The target was a MurR/RpiR family transcriptional regulator from an unclassified Carnobacterium.

Target sequence: MDLEALINQHYRELNESDLQILSYIIQNKEKCKGMTIIALAQETLTSKSTISRIVKKIVFSGYSEFKYSLKNAT

Starting antibody Fv, with VH and VL each numbered sequentially: VH: DVQLQESGPSLVKPSQTLSLTCSVTGDSKIFNLISWIRKFPGNRLEYMGFVFGERPPRYNPSLKSRISITRDTSKNQYYLDLNSVTTEDTATYYCANLLNGYWGQGTLVTVSA VL: DIVLTQSPATLSVTPGNSVSLSCRASQSVDKDLHWYQQKSHESPRLLIKYASIRASGIPSRFSGSGSGTDFTLSINSVETEDFGMYFCQQTYSNPPTFGGGTKLEIK

Folding the sequences together gives this model.
């Protein structure tokens, strides 16, 4: 999965809040591969519902699918 | 340790272009998303626009015909141009990474003949 | 544009008492509502992000609540350093917008 390509593809649907959190993930990909949704929410100072909303905007069914795709990225 | 600092002229004549620079030092994490905000006399805050990485900037629609936000990654600098200014553009201008809480000190720009 | 209406415009309080500041959005902003403090001659200071999460270094006497259209900033036991302007901001929709502010002043 190429996260930057997904962001570009869905850029119009992503608000500034979404982009702030996605920017953290881009910069910390290896760390995020091991994170639960709770840990990511704590690290980005946001909520689980915000993270769930974001991953659905980039067309994942939820955080679990997103994390699996992140782990399998090269 | 992150610092943002606005620079540019403090006085601009009507109809000219207001040009400001935001210099960013320290942690590269905020380098990817920089917003411009202005505060008018009377404490009204207006979001002007942002740029995120190499992507096209987003602007407040109220300014879209007059505003340009650009960046120079080699200098860690962001630029604001506001064309055709009037006295109503007199404000304190800030650059910021809003949701990490980093703001420059602000620079007052007065538009006066 | 999403309009944020803050009330009251001015709030007078004796130090030690608690206050609540209101921010109402013209349409849902989910939890993408943030609170700033701005004192005279200072840059805005981020207090609360995403409705309820304190920013780094913010004292626990500040708390936020709400979602959708109705949001509250609470200051428990106001201190003299807390006087100044308070602004809410939404980042849910473009353009991000700010409320008109609440001035917190000594009674």
């Amino acid at each position: 999965m190429d996260l930057e390509a997904l962001i570009n593809q869905h850029y119009r649907e992503l608000n500034e809040s979404d982009l702030q959190i996605l920017s953290y993930i881009i910069q910390n990909k290896e760390k995020c591969k091991g994170m639960t949704i709770i840990a990511l929410a704590q690290e980005t100072l946001t909520s689980k519902s915000t993270i769930s909303r974001i991953v659905k905007k980039i067309v994942f069914s939820g955080y679990s699918e997103f994390k699996y795709s992140l782990k399998n990225a090269t | 340790d992150v610092q943002l600092q606005e620079s540019g002229p403090s006085l601009v004549k009507p109809s000219q272009t207001l040009s400001l620079t935001c210099s960013v030092t320290g942690d590269s994490k905020i380098f990817n998303l920089i917003s411009w905000i202005r505060k008018f006399p009377g404490n009204r805050l207006e979001y002007m626009g942002f740029v995120f990485g190499e992507r096209p900037p987003r602007y407040n629609p109220s300014l879209k015909s007059r505003i340009s936000i650009t960046r120079d990654t080699s200098k860690n600098q962001y630029y604001l141009d506001l064309n055709s200014v009037t006295t109503e553009d007199t404000a304190t201008y800030y650059c910021a990474n809003l949701l990490n809480g980093y703001w420059g000190q602000g620079t007052l720009v007065t538009v006066s003949a | 544009d999403i309009v944020l209406t803050q009330s009251p415009a001015t709030l007078s309080v004796t130090p030690g008492n608690s206050v609540s500041l209101s921010c109402r959005a013209s349409q849902s902003v989910d939890k993408d509502l943030h609170w700033y403090q701005q004192k005279s001659h200072e840059s805005p200071r981020l207090l609360i992000k995403y409705a309820s999460i304190r920013a780094s270094g913010i004292p626990s006497r500040f708390s936020g609540s709400g979602s959708g259209t109705d949001f509250t900033l609470s200051i428990n036991s106001v201190e003299t350093e807390d006087f100044g302007m308070y602004f809410c901001q939404q980042t849910y929709s473009n353009p991000p917008t700010f409320g008109g502010g609440t001035k917190l002043e000594i009674k």

All structures, and every judgment of whether a mutation helped, hurt or preserved binding, were computed rather than measured.

Trial 1 combined VH E54Y, VH L99M and VL P96R. Originally, VH E54 had no stable contact, VH L99 lay against target S17, and VL P96 grazed target E16. The set was predicted to impair binding. The methionine reached target Q20 and the arginine formed a salt bridge with E16, but VH N97 lost its hydrogen bond to Q20. Accommodating the long arginine may have disturbed its neighbours.

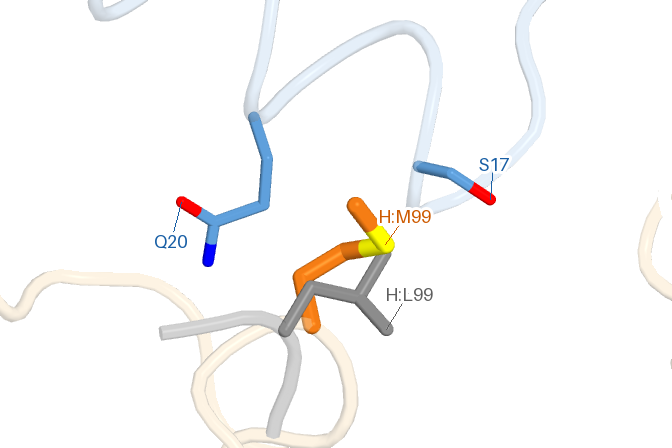
VH L99M beside target S17 and Q20, with the old side chain gray, the new one orange and target residues blue. The close-ups each come from a single predicted structure, whose polar contacts are dashed; some don't hold up in repeat predictions, and the text doesn't count them.

Trial 2 introduced VH F50W, VH P56H and VL Y92Q. The phenylalanine had touched target L19, while the proline and tyrosine backbones hydrogen-bonded to target Y11 and N15, respectively. Predicted affinity was lower. Each new side chain made a hydrogen bond, but VH F52 left target L19 and VH R55 lost its salt bridge to target E4, suggesting that the additions displaced useful contacts.

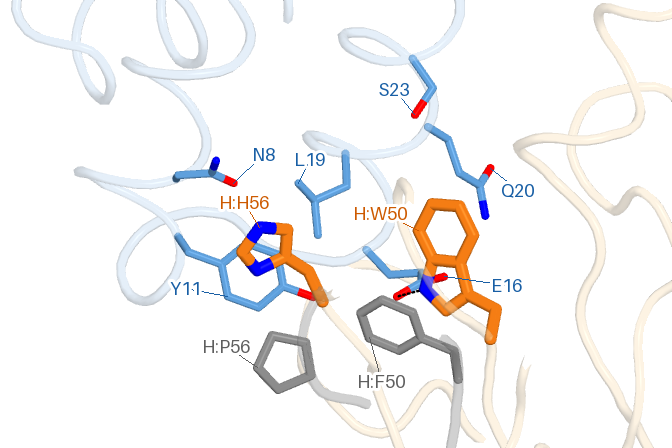
VH F50W and P56H among target N8, Y11, E16 and L19.

Trial 3 made VH L33E, VH N100L and VL D32E. VH L33 had contacted target E16 and L19, and VH N100 skimmed target Q20. VL D32 hydrogen-bonded to target N15 and paired with target R53. The variant came out behind in the prediction. VL E32 kept both interactions, but VH E33 gave up the leucine's packing. An acid near target E16 was probably unfavorable.

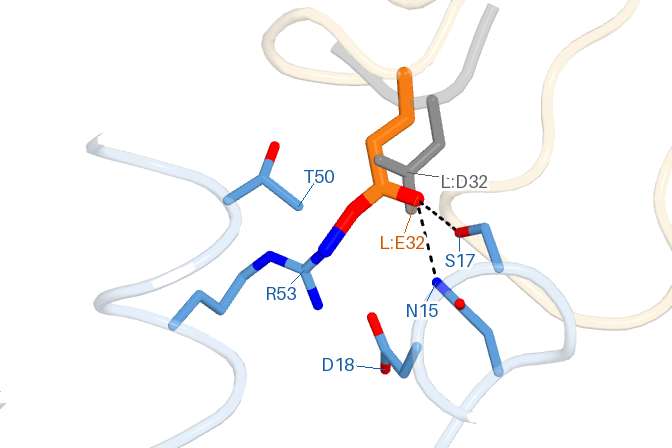
VL D32E with target N15, S17, D18 and R53.

In trial 4, VH R58Y replaced an arginine that hydrogen-bonded to the backbone of target Y11 and L14. VH L99I changed a contact with target S17, and VL D32S a partner of target N15 and R53. The predicted loss was large. No reliable binding arrangement emerged, so contacts could not explain it, though removing two charged anchors was a plausible cause.

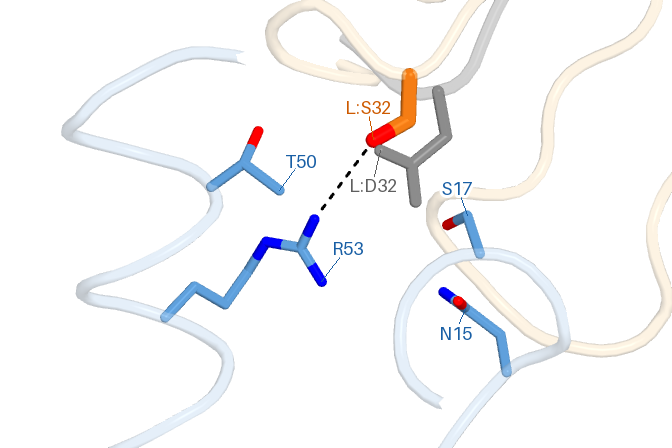
VL D32S shown with target N15, S17, T50 and R53.

Trial 5 tested VH S28H, VL D32G and VL R54N. The serine had no lasting contact, the aspartate held target N15 and R53, and the arginine brushed target L45. This design was predicted to bind worse. Glycine made no stable contact, and VL D30 also lost its salt bridge, suggesting that leaving target R53 without either acid was costly.

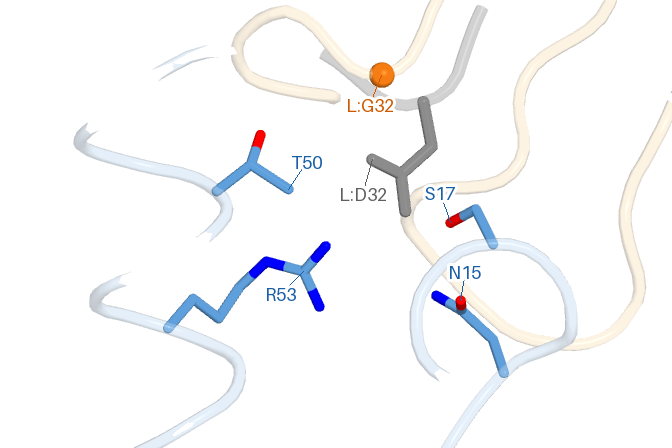
VL D32G near target N15 and R53.

Trial 6 joined VH L33R, beside target E16 and L19, with VL K49N and Y50L. VL K49 had rested on target L45, while VL Y50 contacted target S17, T46 and T50 and hydrogen-bonded to the S17 backbone. The result was a predicted loss. The arginine paired with E16 and the asparagine bonded to the L45 backbone, but VL L50 no longer reached S17. The new polar contacts may not have repaid the lost packing.

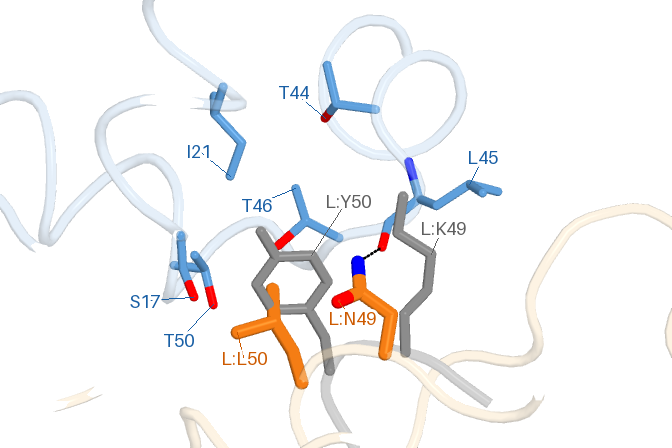
VL Y50L and K49N facing target S17, L45, T46 and T50.

Trial 7 comprised VH L33Y, VH R58K and VL Y92K. The old residues had engaged, respectively, target E16 and L19, the backbone of target Y11 and L14, and target N15. Predicted affinity fell. VH K58 preserved the backbone bonds, but VH Y33 traded L19 for target Q20, and VL K92 lost the hydrogen bond to N15. The latter two changes seemed the likelier causes.

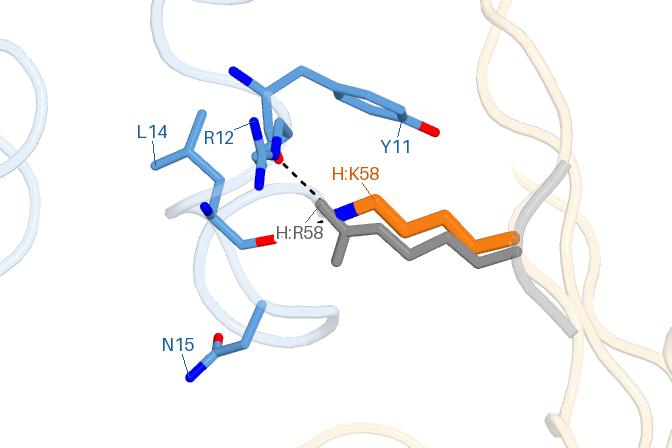
VH R58K alongside target Y11 and L14.

Trial 8 brought VH N32G, VH R55S and VL I53T. The asparagine had grazed target S23 and Q27, the arginine engaged target E4, I7, N8 and Y11, and the isoleucine covered target L45 and T46. Predicted binding was essentially unchanged, and the starting design remained the baseline. Serine retained N8 and Y11, threonine retained L45, and the VH I30 backbone gained a hydrogen bond to Q27. The salt bridge to E4 thus appeared dispensable.

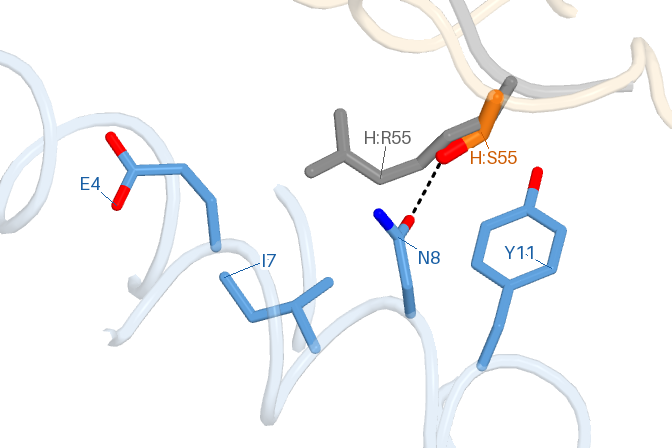
VH R55S with target E4, I7, N8 and Y11.

Trial 9 tested VH F52Y, VH R55K and VL Y92W. VH F52 had lain against target L19 and S23, VH R55 against the target surface from E4 to Y11, and VL Y92 beside target N15. These mutations were predicted to impair binding. The new tyrosine exchanged S23 for target I7 and Y11, lysine kept only Y11, and tryptophan added target R53. Unlike the earlier serine, lysine missed the hydrogen bond to target N8, which may have contributed.

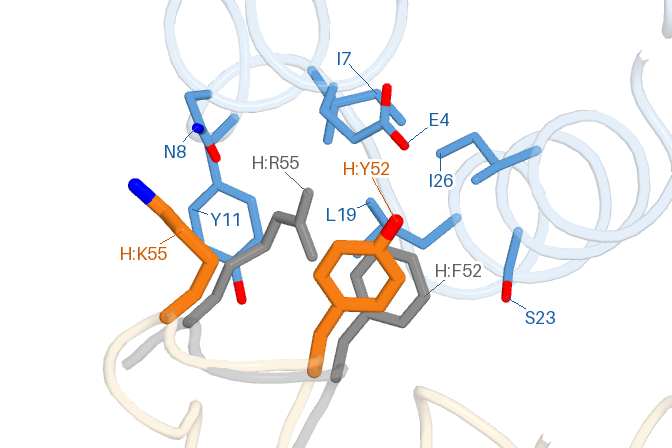
VH F52Y and R55K near target I7, Y11, L19 and S23.

Trial 10 combined VH E54Y, VH L99I and VL Y50F. The glutamate had no stable contact, the leucine touched target S17, and the VL tyrosine bonded to the S17 backbone while contacting target S17, T46 and T50. The variant came out ahead in the prediction, and all three mutations entered the baseline. VH Y54 still lacked a partner, isoleucine met target Q20, and phenylalanine lost the hydrogen bond but kept the packing and added target I21. Better nonpolar fit probably helped, although no mutation was tested alone.

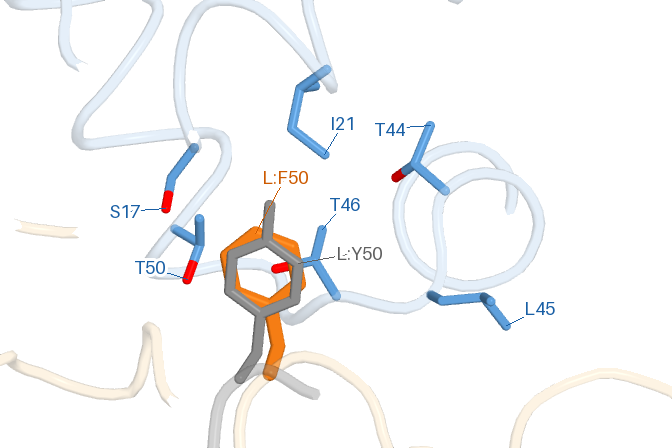
VL Y50F against target S17, I21, T46 and T50.

Trial 11 added VH F31Y, VH S35Y and VL F50L to this baseline. VH F31 had no lasting contact, VH S35 hydrogen-bonded to target E16, and VL F50 covered the patch around target I21. Predicted affinity was much lower. VH Y31 gained contacts, but VH Y35 bonded to target Q20 instead of E16, and leucine reached only target L45 and T46. Crowding at VH 35 and loss of the VL ring were both plausible causes.

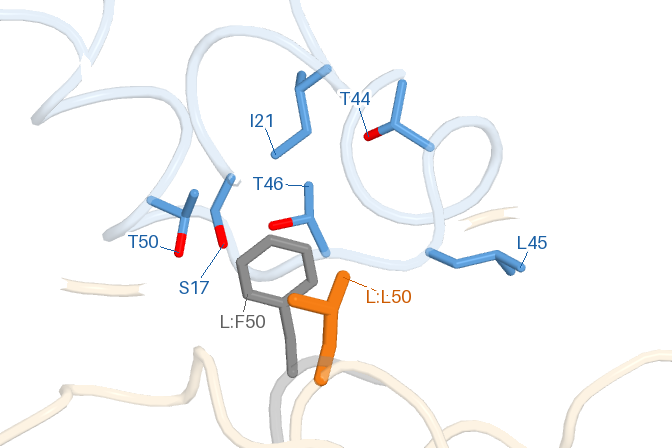
VL F50L with target S17, I21, L45 and T46.

Trial 12 made N32S, R55Y and R58Y in VH. The asparagine had skimmed target S23 and Q27, VH R55 engaged target E4, I7, N8 and Y11, and VH R58 held the backbone of target Y11 and L14. A predicted loss followed. Serine bonded to S23 and VH Y55 stayed well engaged, but VH Y58 made no stable contact. Tyrosine apparently could not replace a flexible, basic donor to the target backbone.

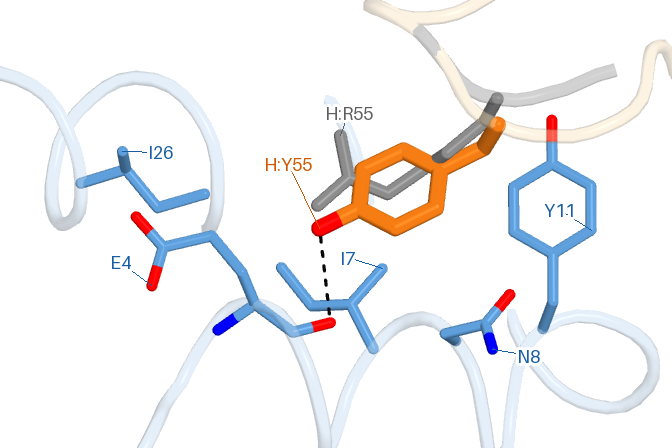
VH R55Y beside target E4, I7, N8 and Y11.

Trial 13 introduced VH F31S, VH I99Y and VL Y92K. VH F31 lacked a stable partner, VH I99 touched target Q20, and VL Y92 contacted target N15 and R53. The design was predicted to bind worse. VH Y99 reached more widely, to target S17, I21 and T44, but lysine disengaged and VL D30 lost its salt bridge. A positive charge near target R53 probably worked against the design.

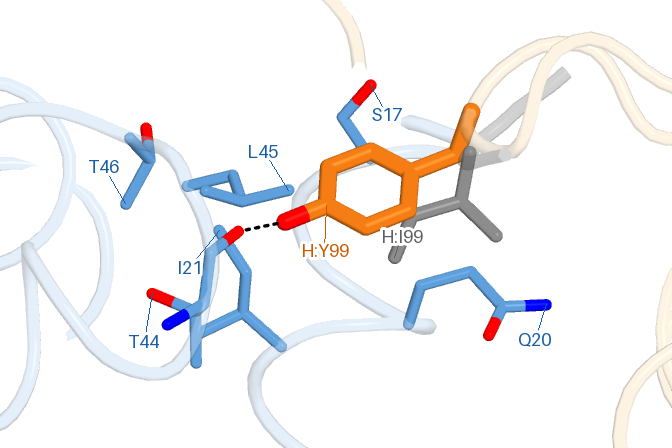
VH I99Y near target S17, Q20, I21 and T44, with the old binder overlaid on the new pose.

Trial 14 used VH R55L, VL F50V and VL Y92W. The arginine had spanned target E4 to Y11, the phenylalanine covered the target I21 patch, and the tyrosine met target N15 and R53. It finished behind the baseline in the prediction. Leucine still touched target N8 and Y11, but valine reached only target T46 and tryptophan scarcely met its partners. Valine was probably too small to replace the ring.

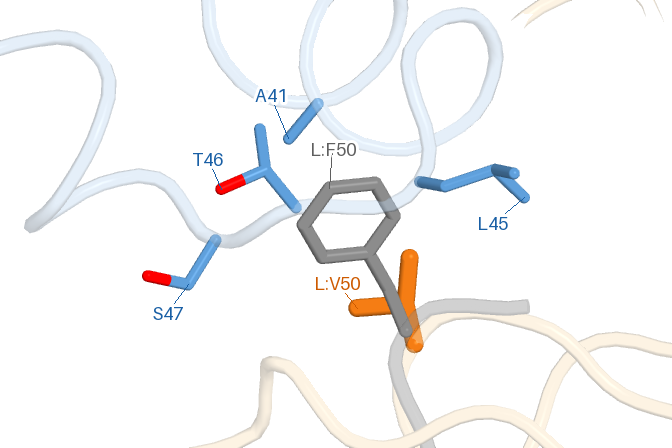
VL F50V near target L45, T46 and S47, with the old binder overlaid on the new pose.

Trial 15 made F50Y, A55P and P96Y in VL, where the old residues had covered the target I21 patch, grazed target L45 and touched target E16, respectively. Predicted affinity dropped. VL Y96 added contacts with target N15 and the E16 backbone, and VL P55 had no stable partner. The restored VL Y50 missed target I21 and T50, consistent with a preference for phenylalanine, though bulk at VL 96 may also have mattered.

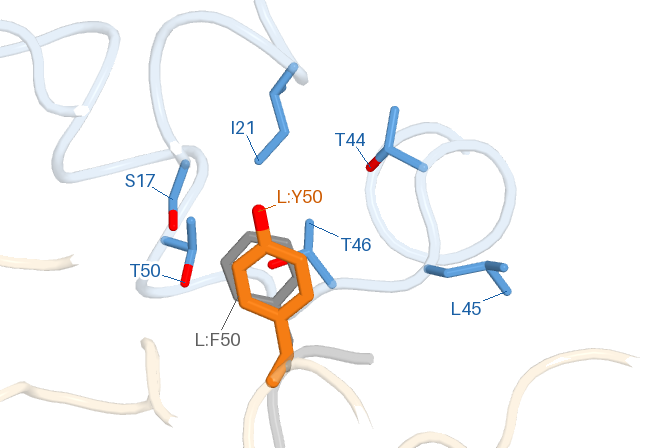
VL F50Y facing target S17, I21, T46 and T50.

Trial 16 combined VH K29L, VL I53L and VL T91S. The lysine's backbone had bonded to target Q27, the isoleucine covered target L45 and T46, and the threonine nestled against target E16 and S17, hydrogen-bonding to the latter. The set was predicted to weaken binding. VH L29 merely touched Q27, VL L53 shifted to target S47, and serine kept a bond to S17 without the packing. The branched shapes of isoleucine and threonine may have fitted better.

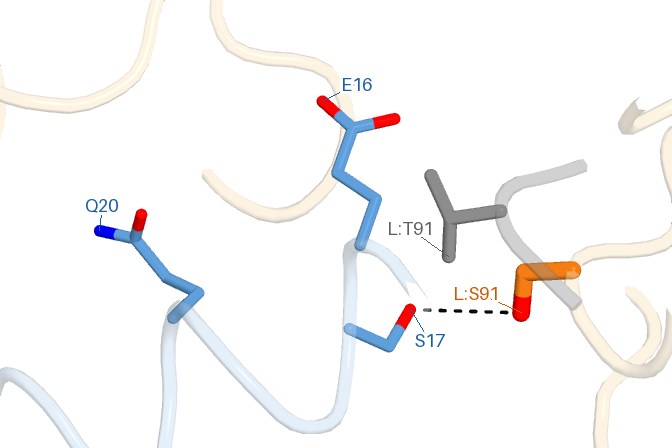
VL T91S beside target E16, S17 and Q20.

Trial 17 tested VH I30H, VL D30E and VL N94L. The isoleucine had no stable contact, the aspartate paired with target R53, and the asparagine lightly brushed target L14 to E16. The variant fell far behind in the prediction. Glutamate kept the salt bridge, histidine grazed target Q27, and leucine had no lasting partner. These small contact changes did not explain so large a loss.

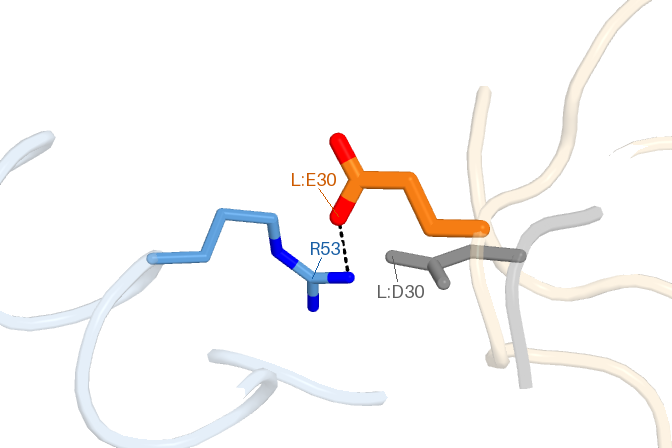
VL D30E with target R53.

Trial 18 introduced VH K29S, VH I99M and VL Y92F. The lysine's backbone had bonded to target Q27, the isoleucine touched target Q20, and the tyrosine met target N15 and R53. The result was a predicted gain, and all three mutations were kept. Serine rested on Q27, methionine reached both Q20 and target Y24, and phenylalanine preserved the tyrosine's contacts. VH F31 also engaged target E4, S23 and I26, while VH R55 and P56 lost polar bonds. Broader packing along the target helix probably outweighed those losses.

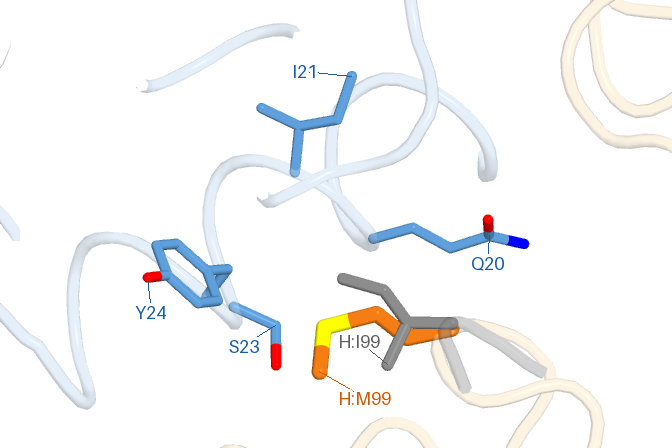
VH I99M alongside target Q20 and Y24.

That design was the best overall and was predicted to bind far better than the start. It carried VH K29S, E54Y and L99M with VL Y50F and Y92F, and its interface was modelled with confidence.

Final sequence: VH: DVQLQESGPSLVKPSQTLSLTCSVTGDSSIFNLISWIRKFPGNRLEYMGFVFGYRPPRYNPSLKSRISITRDTSKNQYYLDLNSVTTEDTATYYCANLMNGYWGQGTLVTVSA VL: DIVLTQSPATLSVTPGNSVSLSCRASQSVDKDLHWYQQKSHESPRLLIKFASIRASGIPSRFSGSGSGTDFTLSINSVETEDFGMYFCQQTFSNPPTFGGGTKLEIK

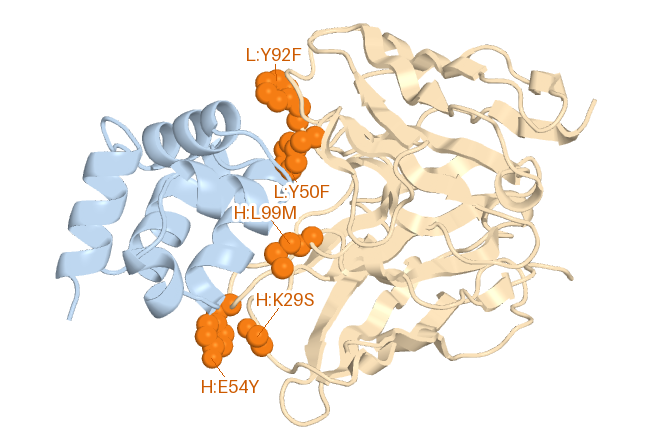
The final complex, with the target pale blue, the binder pale orange and side chains that differ from the start as orange spheres.

For this target, the predictions favored nonpolar packing along its helix from E16 to Q27, supplied by leucine at VH 33, phenylalanines at VH 31, 50 and 52, and methionine at VH 99, although that methionine also appeared in a losing set. In VL, they favored phenylalanine at 50 over target I21, threonine at 91 against target S17, and phenylalanine or tyrosine at 92. The preferred polar anchors were VL D30 and D32 for target R53, VH Y47 for target E16, and VH R58 for the backbone of target Y11 and L14.

The predictions disfavored sets that shrank VL 50, replaced VL D32 or VH L33, put lysine at VL 92 or tyrosine at VH 58, or added bulk at VH 35 or VL 96. Because mutations came in groups, each preference remained an inference, but new hydrogen bonds and salt bridges repeatedly failed to rescue designs that gave up existing packing.